Antibody edits against a bdelloid colicin E3-like ribonuclease domain

A tryptophan sits on a strand, flanked by a proline and an arginine, in our target: a colicin E3-like ribonuclease domain-containing protein from Bdelloidea, possibly just one domain of it. Every structure and binding effect here is computed, and none is measured.

Here is the target: MQPSESAVWTKLKPWRGAVKRDDAGDLYQWDYTHGDIEVYNSRGEHKGCIDPTTGAKTKPPVKGRKITV

And here is the starting antibody Fv: VH: QVHLQQSGAELLRPGTSVKMSCKASGYTFTKYDIGWTKQRPGHGLEWIGDIYLSDGFTNYNEKFKGKATLTADKSSSTAYMQFSSLTSEDSAIYYCARRGMVRDDVLIYDYWGQGTSVTVSS VL: DIILTQDELSNPVTSGESVSISCRSSKSLLDNSGNTYLNWFLQRPGQSPQLLIYLVSKRYSGVSDRFSGSGSGTDFTLEISRVKAEDVGVYYCQQDLDFPFTFGGGTKLEIK

A model of the two together, with the target as the first chain:
Amino acid sequence: MQPSESAVWTKLKPWRGAVKRDDAGDLYQWDYTHGDIEVYNSRGEHKGCIDPTTGAKTKPPVKGRKITV
Amino acid sequence: QVHLQQSGAELLRPGTSVKMSCKASGYTFTKYDIGWTKQRPGHGLEWIGDIYLSDGFTNYNEKFKGKATLTADKSSSTAYMQFSSLTSEDSAIYYCARRGMVRDDVLIYDYWGQGTSVTVSS
Amino acid sequence: DIILTQDELSNPVTSGESVSISCRSSKSLLDNSGNTYLNWFLQRPGQSPQLLIYLVSKRYSGVSDRFSGSGSGTDFTLEISRVKAEDVGVYYCQQDLDFPFTFGGGTKLEIK
């Protein structure tokens, strides 16, 4: 699945680089290796992954995984 | 037509504070973000931070945390930047710029204010 | 912080000629999406910066096709064909891959 085909992804607002965010301040990054979406909180802390078709959680948070905020 | 009108030049003493404004017109203010940039004559451009007008979230260059405060008034379509504890190093031109979506889910500073000149002298 | 380095042009450019302006990044600006987050701005004398190019090579709306961007990873070039008097100013590359966003030191274009 390409990012342009995902309604879950295309509705998000660009933030920086390839990172998007929603109105609640969560941050999203497309995972081209696994074909899902990485999710982080507003402090950049990993919240897990979601399915790009349904938005359902697919993976739990990974301790220590962060992105720059 | 999109326009960002910045407040006038400031002459200030060290140790004081300044609050400059950036009034937006020609678009829906809360749909776009505003970023602030410092330019010292001959020294190029330095990103200070962004304020995200949809929810008021702010993001600062670490160099300016504690120094700069970004705020906005949605009712007047005006963004503000306040600098505290001014020094001669703060003498610069400060720009606000709208961060708009240009293509392919990409945000770039597409419209800039005219700049506010700040001079800090003893 | 990502450092962007721009070289100076050695001489003023003759009107109608072409010029290349370089920008080098201390880290790759390529993201895992396949996009490279390098932009170009022009600041004409006494004016604010204006956007020319985004994502290395994409011209912003209304920008002349005399402006062309290219590059990969860490090495980027802005080419200006048939240079005109209105092209005089300082050209900045800028990255928005990662915080803090950073600009190059600028390259001044003068016409003789």

Numbering is sequential along each chain. Antibody residues carry VH or VL, and the rest belong to the target. The starting Fv, our first lead, has no reliably predicted pose.

Design 1. For VH D105A, we'd expect weaker binding than the current lead's. A carboxylate leaves CDR-H3, but neither version docks convincingly, so contacts cannot tell us why.

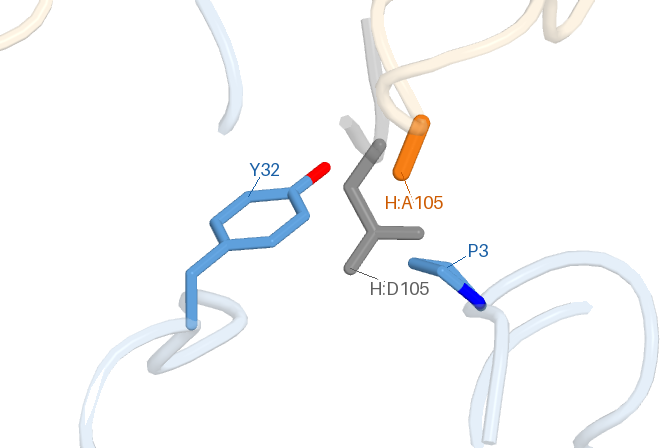
VH D105A near P3 and Y32, with the old binder laid onto the new pose; in close-ups, old side chains are gray, new ones orange and target residues blue. The close-ups each come from a single predicted structure, whose polar contacts are dashed; the description keeps to bonds found in a majority of the models.

Design 2. VH K31R likely makes the antibody neither tighter nor looser. CDR-H1 keeps its positive charge, and the pose stays uncertain.

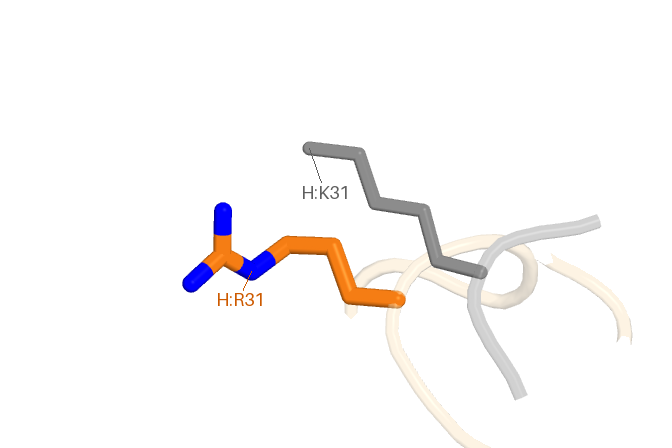
VH K31R, with no target residue close enough to draw.

Design 3. The predicted binding call for VH D55M is a loss. A long nonpolar side chain replaces an acid in CDR-H2, again with no dependable pose to interpret.

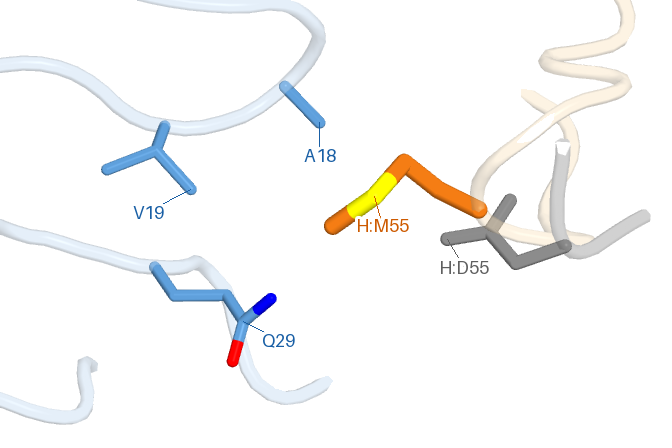
VH D55M near A18, V19 and Q29, with the old binder laid onto the new pose.

Design 4. With VL F101E, we'd expect binding to weaken. An aromatic ring in CDR-L3 gives way to a charge, and the docking remains unresolved.

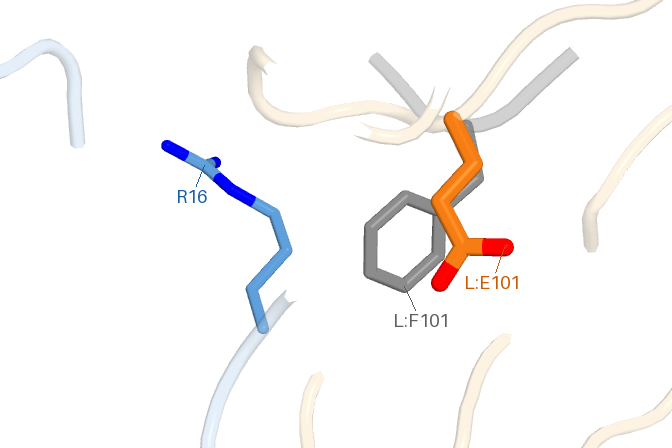
VL F101E with R16.

Design 5. VL F99A likely gives a looser binder. It cuts another CDR-L3 ring down to a methyl group, though we still have no trustworthy contacts to consult.

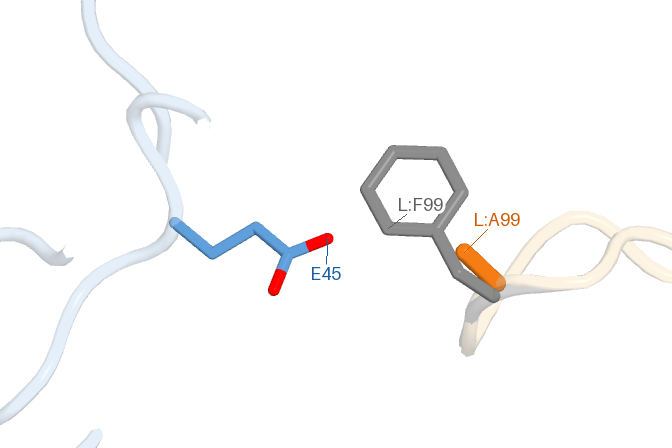
VL F99A near E45, with the old binder laid onto the new pose.

Design 6. The prediction for VH Y52Q is a gain in binding. Now a credible pose appears, with the CDR-H2 glutamine hydrogen-bonding to R21 and the backbone of P14. A flexible amide may suit this polar spot better than a bulky ring. This becomes the current lead.

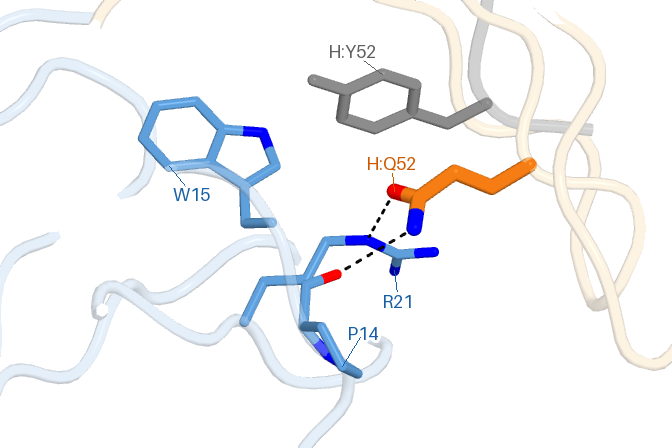
VH Y52Q with P14, W15 and R21.

Design 7. For VH D55E with VH D105N, we'd expect weaker binding than the current lead's. In the lead, VH D55 forms salt bridges with K13 and R21, while lying near the like-charged D23. VH D105 hydrogen-bonds to W9, and packs and pairs its charge with K20. Lengthening one acid and neutralizing the other leaves no reliable pose, and either could be responsible.

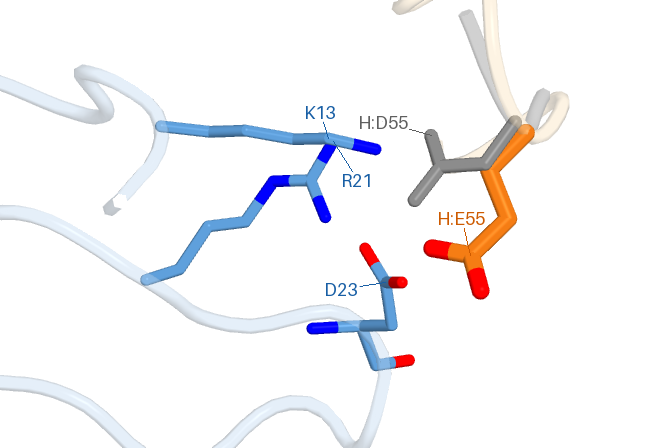
VH D55E with K13, R21 and D23, the variant laid onto the earlier design's pose.

Design 8. VH D55G with VL F99L likely makes a tighter binder. Glycine gives up both salt bridges and only grazes D23, perhaps relieving repulsion. Leucine keeps the phenylalanine's packing on W15 and R16 and adds T68 and V69. Meanwhile, VH F57 shifts from R21 to A24, G25 and S42, and VH Q52 loses both earlier hydrogen bonds. We can't divide the credit here, and both edits join the current lead.

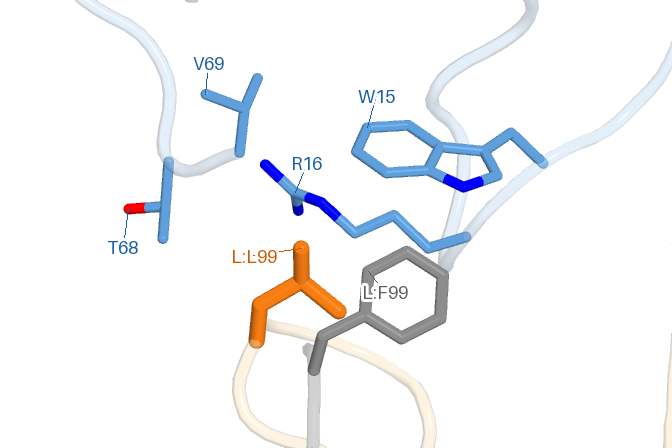
VL F99L with W15, R16, T68 and V69.

Design 9. The computed binding call for VL Y37L is a large loss. This CDR-L1 tyrosine packs on G17 and hydrogen-bonds to its backbone; with leucine, the pose becomes uncertain. Glycine leaves its backbone accessible, so a ring tipped with a hydroxyl plausibly fits in a way leucine cannot.

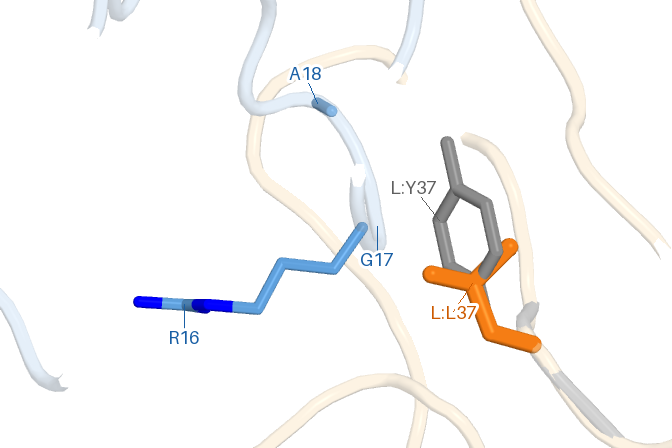
VL Y37L with R16, G17 and A18, the variant laid onto the earlier design's pose.

Design 10. For VL L99D with VL F101Q, we'd expect much weaker binding. The leucine lies against W15, R16, T68 and V69, and the phenylalanine against R16. With both made polar, no convincing pose survives. Even an arginine offers a surface to pack on, and this patch seems to prefer nonpolar partners, though the edits aren't separated.

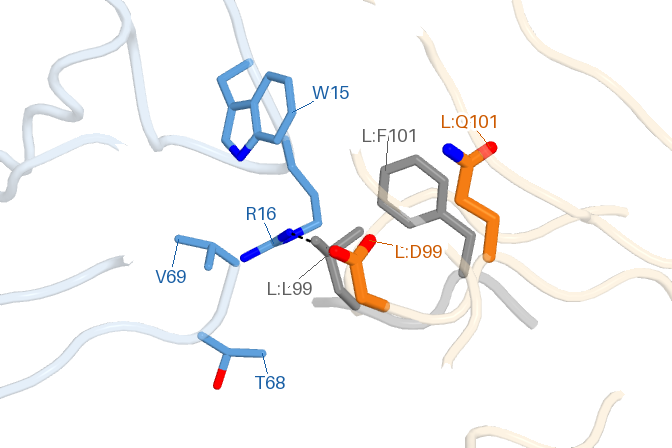
VL L99D and VL F101Q with W15, R16, T68 and V69.

Design 11. VH L107A likely makes a much tighter binder. The CDR-H3 leucine touches only P14, whereas alanine touches both P14 and W15. VH D50 also gains a hydrogen bond to W15, VH M101 packs on K13, and VL S33 meets Y32. Removing bulk apparently lets the antibody settle around the tryptophan. We carry this forward as the current lead.

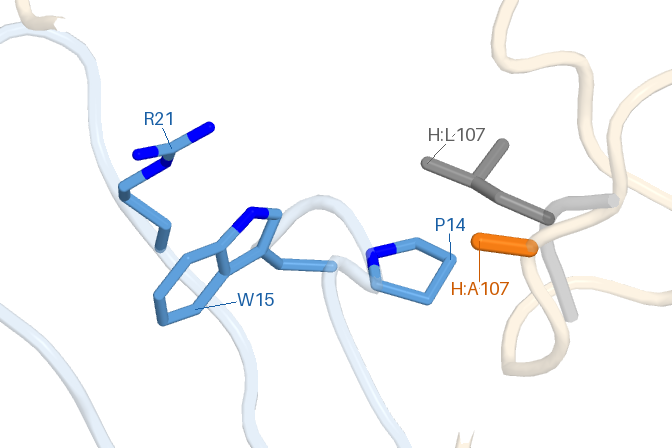
VH L107A with P14, W15 and R21.

Design 12. The predicted call for VL L99F is a large loss of binding. Restoring the ring keeps W15 and R16 but drops V69. Also gone are the hydrogen bonds from VH D50 to W15 and VH N59 to R21, and VH M101's packing on K13. New contacts, including a salt bridge from VH D105 to K20, don't compensate. This isolates leucine's advantage in this background, probably a matter of shape.

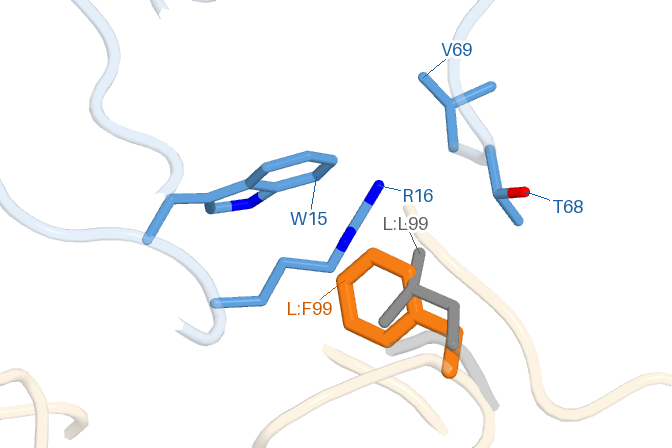
VL L99F with W15, R16, T68 and V69.

Design 13. With VH G55Y, we'd expect binding far below the current lead's. Where glycine brushes D23, tyrosine packs on D23 and A24. But VH F57 loses A24 and G25, and VH M101 loses K13. The new ring may crowd out its neighbor.

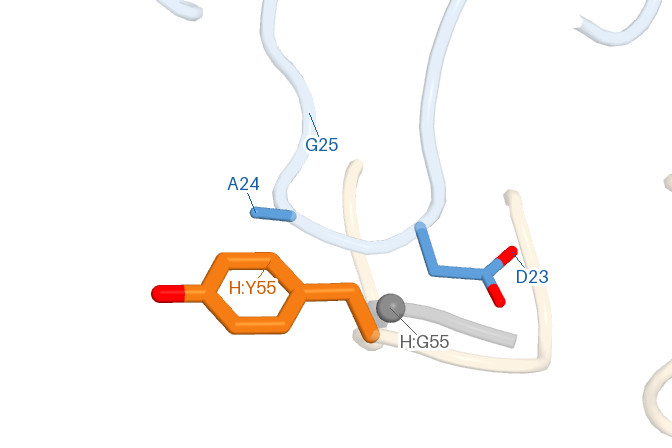
VH G55Y with D23, A24 and G25.

Design 14. VH M101Q with VL L99F likely makes a much looser binder. Glutamine keeps methionine's contact with P14 but not K13, and phenylalanine again misses V69. VH D50 and VH A107 lose W15, and VL L97 loses its backbone bond to R16, although VH D104 gains one to K20. The phenylalanine is costly alone, so we can't assign blame to the glutamine.

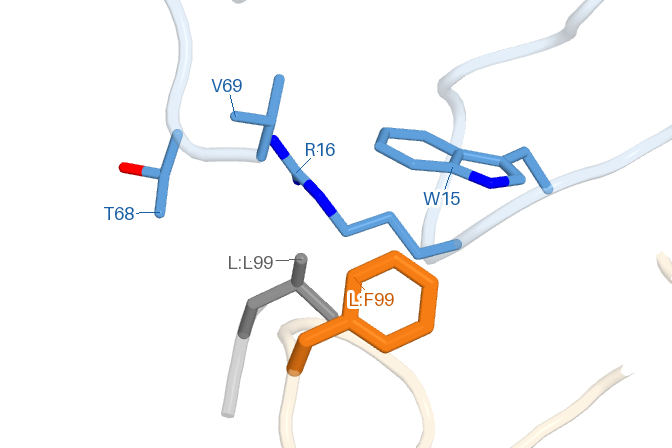
VL L99F with W15, R16, T68 and V69.

Design 15. The computed call for VH G55N with VL S33N is essentially no change in binding. VH N55 hydrogen-bonds to the backbone of D23, which glycine only skims, and VL N33 packs on A18 where serine touched Y32. VH S54 moves its hydrogen bond from D23 to R21, and VL D31 gains one to A18's backbone, while VH D50 and VH Q52 lose theirs to W15 and D22. These trades seem to cancel, and the current lead stays.

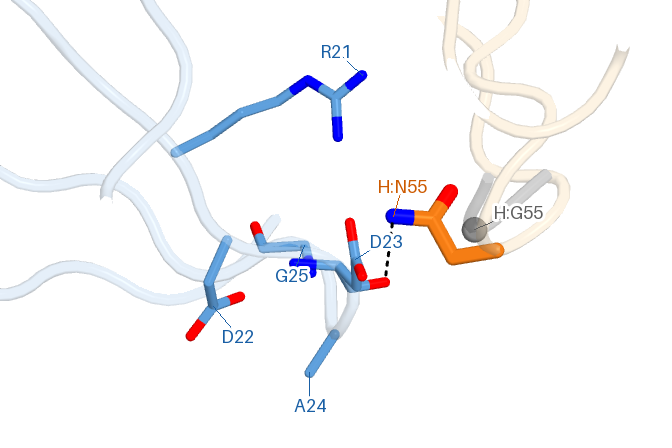
VH G55N with R21, D22, D23, A24 and G25.

Design 16. For VH M101Q with VL D96I, we'd expect far weaker binding. The pose changes: glutamine packs on W15 and bonds to its backbone, replacing methionine's contacts with K13 and P14. VL D96 has a backbone-to-backbone hydrogen bond with G17, but isoleucine makes no lasting contact. It might reshape CDR-L3, though neither edit is tested alone.

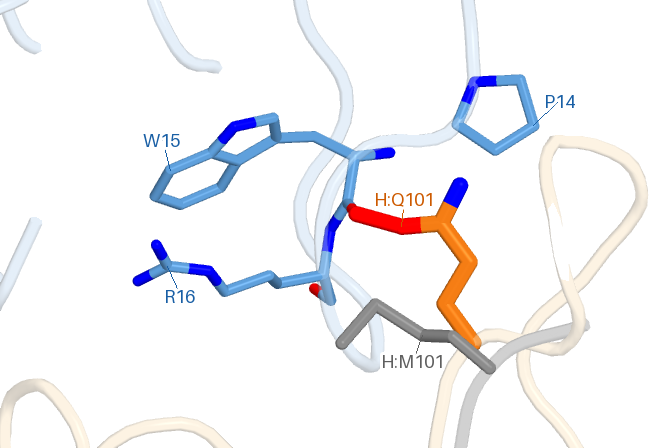
VH M101Q with P14, W15 and R16, the old binder laid onto the new pose.

Design 17. VL L97I likely leaves binding about where it is. Both residues hydrogen-bond to R16 through their own backbone, which may explain why the side-chain swap matters little. The current lead stays.

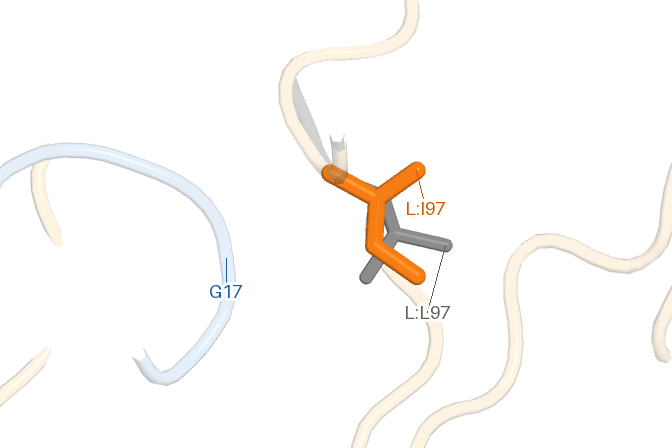
VL L97I with G17.

The best overall is design 11, carrying VH Y52Q, VH D55G, VH L107A and VL F99L. It has a confidently modelled interface and is predicted to bind far better than the starting Fv.

Here is its sequence: VH: QVHLQQSGAELLRPGTSVKMSCKASGYTFTKYDIGWTKQRPGHGLEWIGDIQLSGGFTNYNEKFKGKATLTADKSSSTAYMQFSSLTSEDSAIYYCARRGMVRDDVAIYDYWGQGTSVTVSS VL: DIILTQDELSNPVTSGESVSISCRSSKSLLDNSGNTYLNWFLQRPGQSPQLLIYLVSKRYSGVSDRFSGSGSGTDFTLEISRVKAEDVGVYYCQQDLDLPFTFGGGTKLEIK

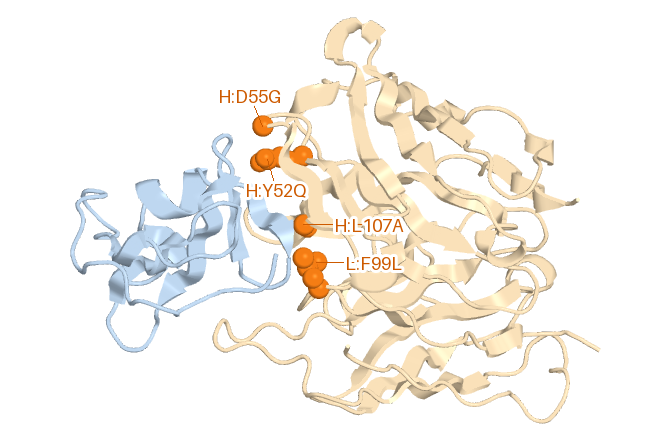
The final complex, with the target pale blue, the binder pale orange and side chains that differ from the start as orange spheres.

So what does this target want? The predictions favor a close fit around P14, W15 and R16: a small side chain at VH 107, leucine at VL 99, and nonpolar packing from VH M101 and VL F101. Polar partners complete it, with VH D50 and VH R99 bonding to W15 and VL D98 pairing with R16. Beside them, the favored arrangement has VL Y37 bonding to the backbone of G17 and A18, and the VL D96 backbone meeting G17.

At R21, the models favor glutamine over tyrosine at VH 52, alongside a salt bridge from VH D33 and a hydrogen bond from VH N59. They favor a small, uncharged residue at VH 55, leaving VH F57 room on A24, G25 and S42.

The predictions argue against rings at VH 55 and VL 99, leucine at VH 107 or VL 37, and making VL 99 and VL 101 polar together. An added contact is favored only when the surrounding fit holds up.